Designing a minibinder for a bacterial DUF2750 domain-containing protein

The surface that the binder covers on this DUF2750 domain-containing protein combines a helical stretch with neighboring strands and loops, and carries acidic, polar and nonpolar side chains. All structures and outcomes here come from computation, not from experiment.

Target sequence: MLGLKQDSIDQYNRFIEIVKKERLVWGLMSDSGWATAPSNEYEDTIIIPFWSHKAYAQRVATKEWATYKPTSIGFDEFVDSWLKGMNENGNIVGVNWNAHLIGKEIEPKDLAKDLLAK

Starting binder, 64 residues: MEEIDLKGLSFKEIIEIFKKLAKELIKEGYSQKEIQEILLKKSKGKGYAIFQTFAEIKEERKKQ

Modelled complex:
Amino acid sequence: MLGLKQDSIDQYNRFIEIVKKERLVWGLMSDSGWATAPSNEYEDTIIIPFWSHKAYAQRVATKEWATYKPTSIGFDEFVDSWLKGMNENGNIVGVNWNAHLIGKEIEPKDLAKDLLAK
Amino acid sequence: MEEIDLKGLSFKEIIEIFKKLAKELIKEGYSQKEIQEILLKKSKGKGYAIFQTFAEIKEERKKQ
């Protein structure tokens, strides 16, 4: 079980590194909008998941998300529109979740700090 | 529909504009996908506002 927790930490660090470098973020979008998940930890909280690579998002597009397609968001739009709006509305970010939807959850303001560091 | 002037508006103000437009287009028979494409073209990079617009419309309809 330590490997799964460490893998989530490694995947978060990878997200930060790759997104800062490539200046693209990947989400999953369908005809019905962007993929979301309810939080098990917080009442009435929506988690919006994002990935550092198109292939990571594609691997998660299975089962109930099978009709979703990887869709990119530019870095500036991600920080200035998505993270800012999510912070104002109380949404939480899922980061590089695996195919079992396991991964880091983080407040938008904390993710923005890590993306804008240096 | 022409380009929408969103300069200087808060997210809340932008979402209210988008909700009015989305509701009008829904009445005209447009799908959510079509409306999202229209708003994205007209708003240039306001993807979260479009996402939140449909979340709020869905919530309003659950109250009925």

Each step makes one edit to the binder and is compared with the current lead, which at first is the starting design.

Y48→H changes a tyrosine in binder helix 3 that rests against target W82, G85 and M86 and hydrogen-bonds to target N91. What is the consequence for binding?

Prediction: Decline. The variant has no dependable pose. Histidine is probably too short to cover this patch and still reach N91.

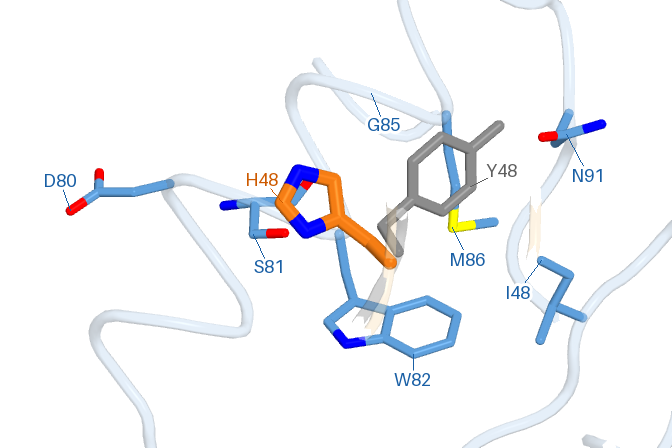
Y48→H overlaid on the earlier pose near target W82, G85, M86 and N91, with the old side chain gray, the new one orange and target residues blue. The close-ups each come from a single predicted structure, whose polar contacts are dashed; the text goes by what most predictions agree on, which may be fewer bonds.

F11→N replaces a helix 1 phenylalanine lying against target S81, K84 and G85. Would it tighten or loosen the grip?

Prediction: Tighten it. N11 hydrogen-bonds to target E88, and the binder's Y48 gains a backbone hydrogen bond to target S81. A small polar group seems to suit this charged spot better than a ring. The edit is kept.

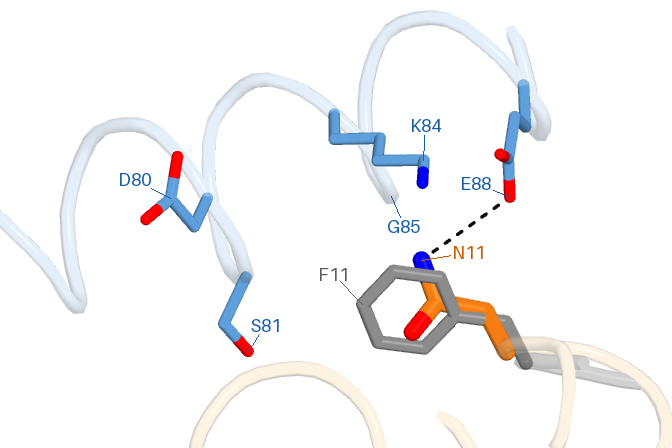
F11→N beside target S81, K84, G85 and E88.

K46→I alters a loop lysine that only grazes target E77 and S81. Does the variant lose or gain affinity?

Prediction: It loses affinity. No reliable pose emerges. Despite its light contact, lysine may offer a useful positive charge near E77.

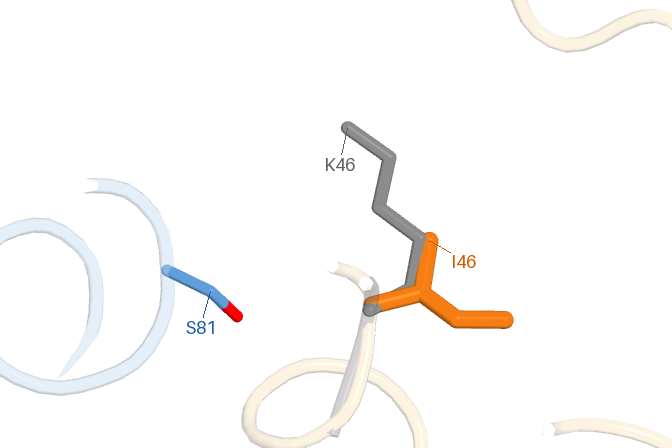
K46→I near target S81.

Q52→N shortens a helix 3 glutamine that hydrogen-bonds to target N89. Does the variant outperform the current lead at binding?

Prediction: No, it underperforms badly. Its placement on the target is uncertain. With one carbon fewer, the amide may fall short of N89.

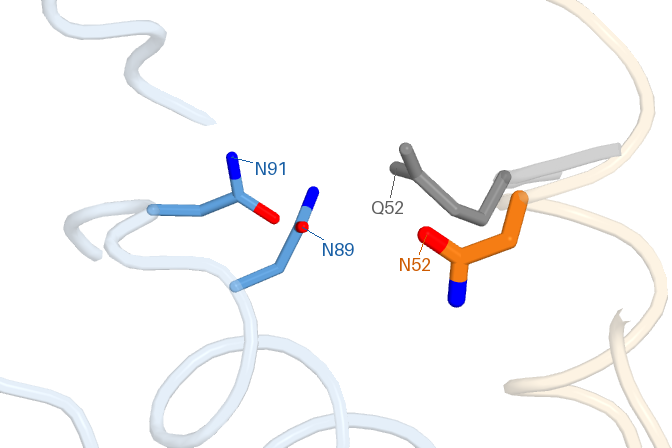
Q52→N overlaid on the earlier pose, with target N89 and N91.

F51→L swaps out a helix 3 ring nestled against target W34, T36, I48 and W82. How would you describe the impact on binding?

Prediction: Strongly negative, most likely. The model cannot place the variant with confidence. Leucine is also hydrophobic, but presumably lacks the broad, flat face that suits two tryptophans.

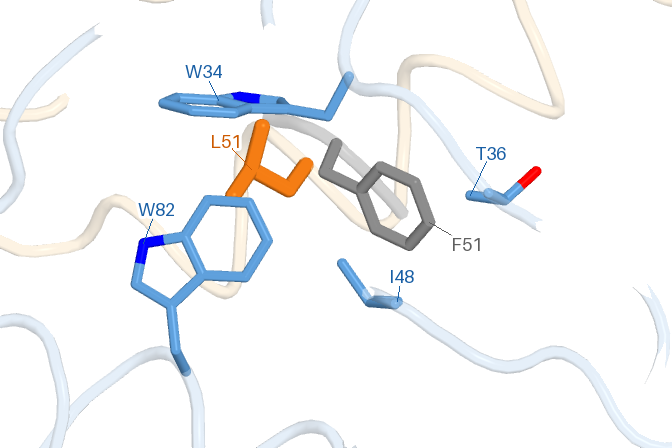
F51→L overlaid on the earlier pose among target W34, T36, I48 and W82.

Y48→F removes the hydroxyl from a tyrosine that now contacts target S81, W82, G85 and M86 and hydrogen-bonds to N89, N91 and, through its backbone, S81. What verdict sums up the effect on binding?

Prediction: Decline. There is no trustworthy pose. Since the ring remains, the loss suggests that the hydroxyl matters, probably as a partner for the target's asparagines.

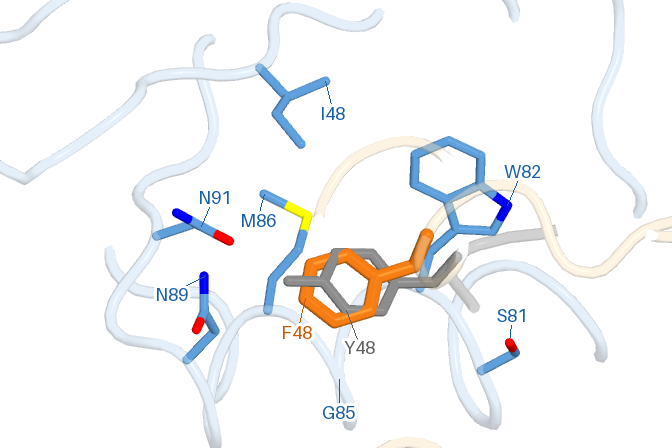
Y48→F with target S81, W82, G85, M86, N89 and N91.

G45→K adds a side chain to a loop glycine whose backbone hydrogen-bonds to target S81. Does the grip tighten or loosen?

Prediction: It loosens. K45 leans on target E77 without forming a salt bridge, and the position's bond to S81 disappears. The loop may need glycine's flexibility to make that bond.

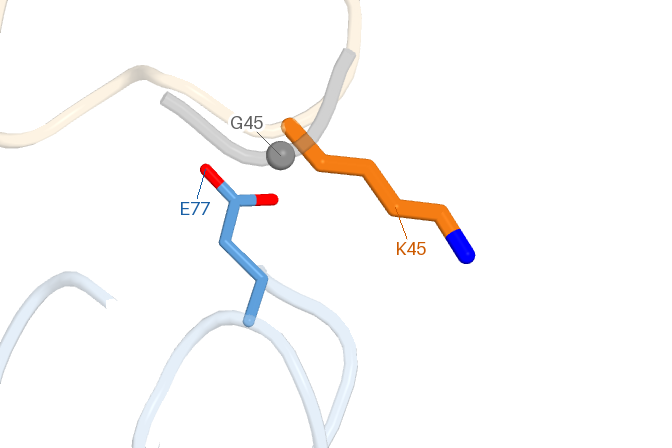
G45→K beside target E77.

Y48→W puts a double ring where tyrosine lies over target S81, W82, G85 and M86 and bonds to N89 and N91. Is affinity lost or gained?

Prediction: Much affinity is lost. No convincing pose is found. Tryptophan may be too bulky, and like histidine and phenylalanine it lacks tyrosine's hydroxyl.

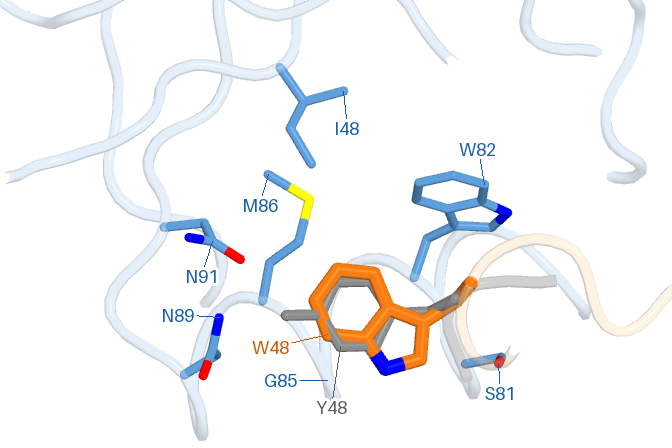
Y48→W with target S81, W82, G85, M86, N89 and N91.

L40→R changes a helix 2 leucine with no consistent target contact. Does the variant bind better than the current lead?

Prediction: Yes, by a wide margin. R40 forms a salt bridge with target E77, and the backbone hydrogen bond to target S81 shifts from binder G45 to G47. Arginine's reach and positive charge plausibly let it engage an acid that leucine cannot. The edit is carried forward.

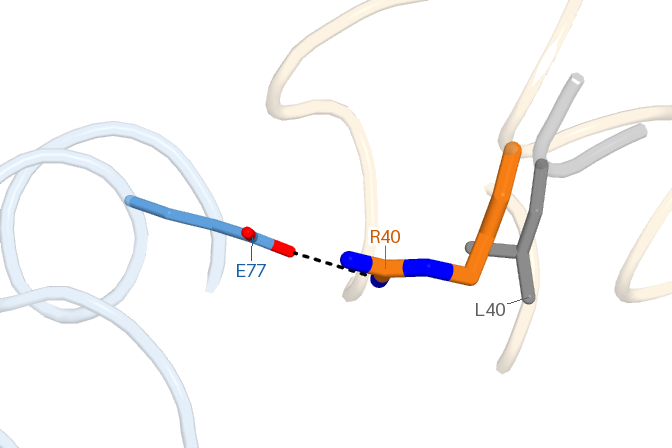
L40→R with target E77.

F51→L is tried with R40 in place, where the phenylalanine still sits against target W34, T36, I48 and W82. What is the impact on binding?

Prediction: Very negative, most likely. The pose is again unreliable, so the added salt bridge apparently cannot make up for the ring.

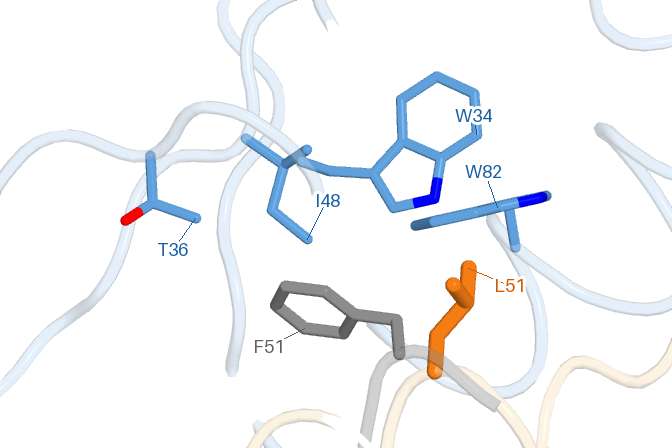
F51→L overlaid on the earlier pose beside target W34, T36, I48 and W82.

G47→S edits a helix 3 glycine whose backbone hydrogen-bonds to target E77 and S81. What happens to binding?

Prediction: Decline. S47 keeps the backbone bond to E77, adds hydrogen bonds to target E77 and W82, and presses against W82, but loses the bond to S81. Even a small side chain may hinder the helix's close approach.

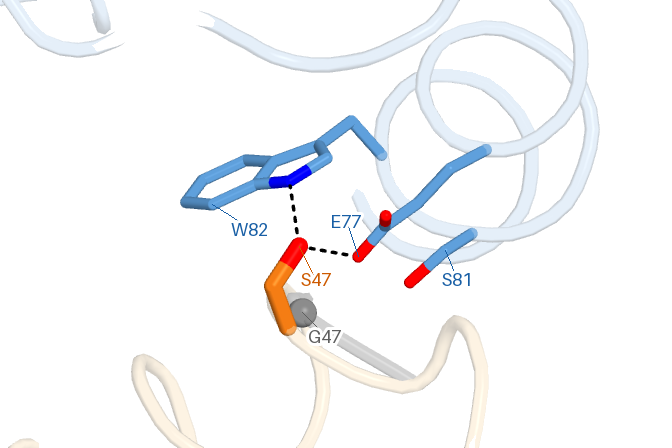
G47→S with target E77, S81 and W82.

F51→M offers a flexible chain in place of the ring that meets target W34, T36, I48 and W82. Would the hold be tighter or looser?

Prediction: Much looser. M51 still touches W34, I48 and W82 but misses T36. Like leucine, it probably fills this site less well than a rigid aromatic ring.

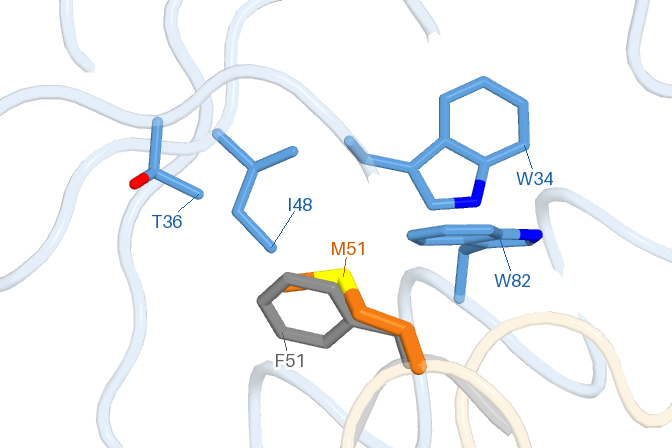
F51→M among target W34, T36, I48 and W82.

E28→K reverses the charge of a helix 1 residue that has no lasting target contact. Does affinity fall or rise?

Prediction: It rises. K28 makes no lasting contact either, though binder G45 regains its backbone bond to target S81. Direct contacts do not explain the gain; a more positive binder may simply suit this acidic surface. The edit joins the current lead.

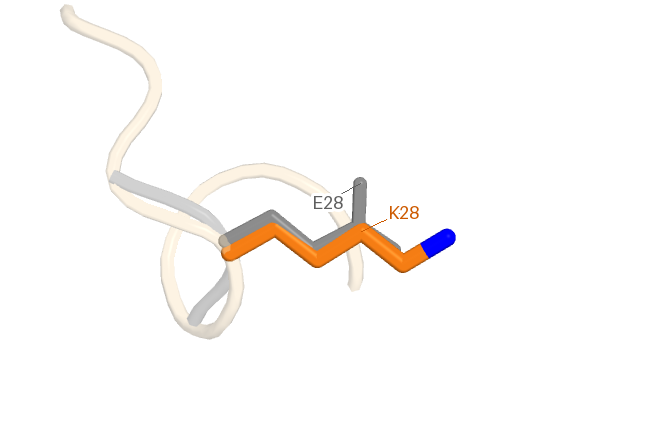
E28→K, with no target residue close enough to be drawn.

A49→L enlarges a helix 3 alanine that just brushes target S81. Does the variant beat the current lead at binding?

Prediction: No, it falls far behind. L49 likewise only brushes S81, and binder R40 picks up its salt bridge to target E77, which is not steady in the current lead. The contacts leave the loss unexplained, though the extra bulk might disturb the binder's own packing.

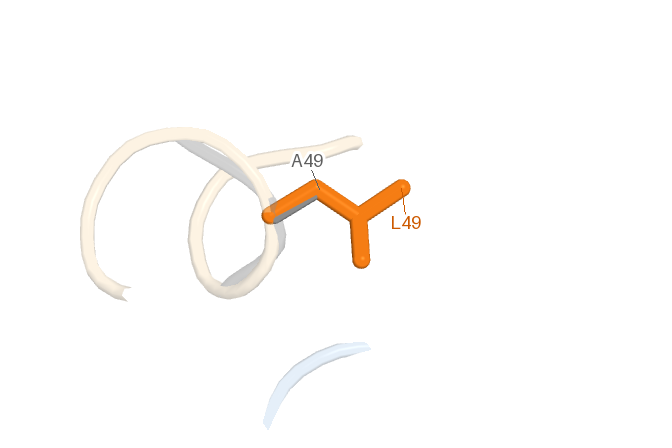
A49→L, with no target residue near enough to be drawn.

F51→L is now made alongside K28, with the ring still contacting target W34, T36, I48 and W82. How is binding affected?

Prediction: Very badly, most likely. Once more there is no dependable pose. The need for the ring seems to persist whatever the added charges contribute.

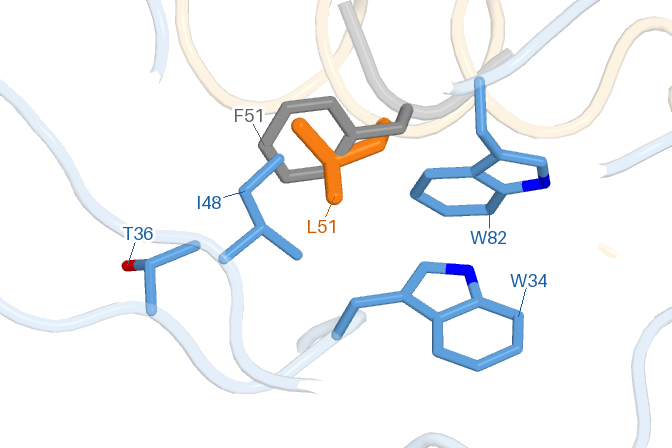
F51→L with target W34, T36, I48 and W82.

G47→S is also made alongside K28, at the glycine whose backbone bonds to target E77 and S81. Which word describes the consequence for binding?

Prediction: Decline, and a large one. Serine again bonds to target E77 and W82 and contacts W82 while giving up S81, and binder Y48 gains a hydrogen bond to the backbone of target G85. The extra bonds apparently do not offset crowding at this close approach.

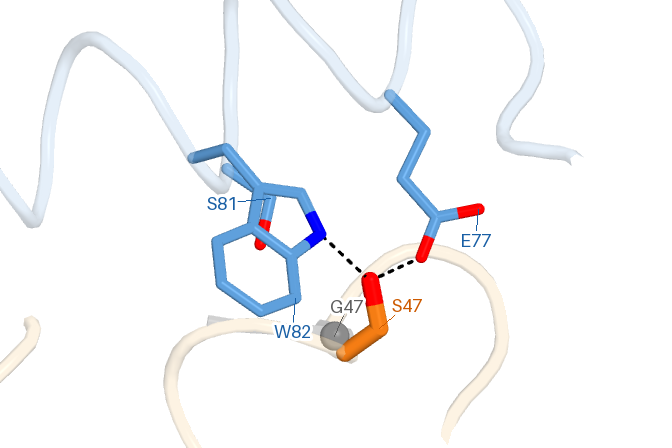
G47→S beside target E77, S81 and W82.

The best design overall carries F11→N, L40→R and E28→K. It is predicted to bind far better than the starting design, with a confidently modelled interface.

Final binder: MEEIDLKGLSNKEIIEIFKKLAKELIKKGYSQKEIQEILRKKSKGKGYAIFQTFAEIKEERKKQ

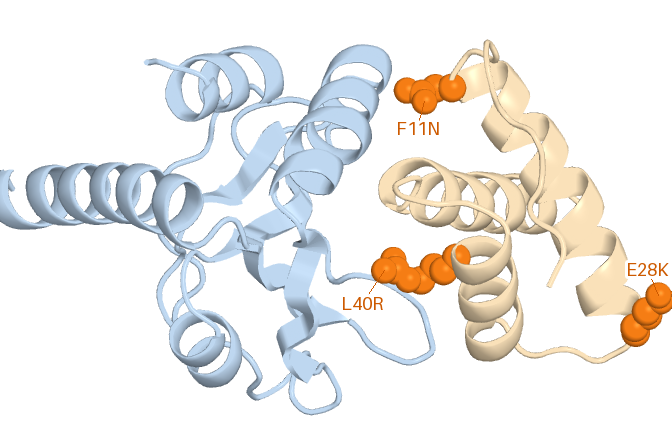
The final complex, with the target pale blue, the binder pale orange and the side chains that differ from the start as orange spheres.

The predictions favor an interface built on binder helix 3. It needs phenylalanine at 51 against target W34, T36, I48 and W82; tyrosine at 48, covering target S81, W82, G85 and M86 and bonding to N89 and N91; and glutamine at 52 to reach target N89. Glycines at binder positions 45 and 47 supply backbone bonds to target S81 and, from 47, to E77.

Around this core, the predictions favor polar and positive side chains on the binder: asparagine at 11 for target E88, lysine at 28 and 46, and arginine at 40, although its salt bridge to target E77 is not a steady feature of the final model. Binder Q32 bonds to the backbone of target S32, and binder K33 pairs with target D31, but neither is tested by an edit. The changes to avoid are nonaromatic replacements at 51, other rings at 48, a shorter amide at 52, a hydrophobic residue at 46, and added bulk at 45, 47 or 49.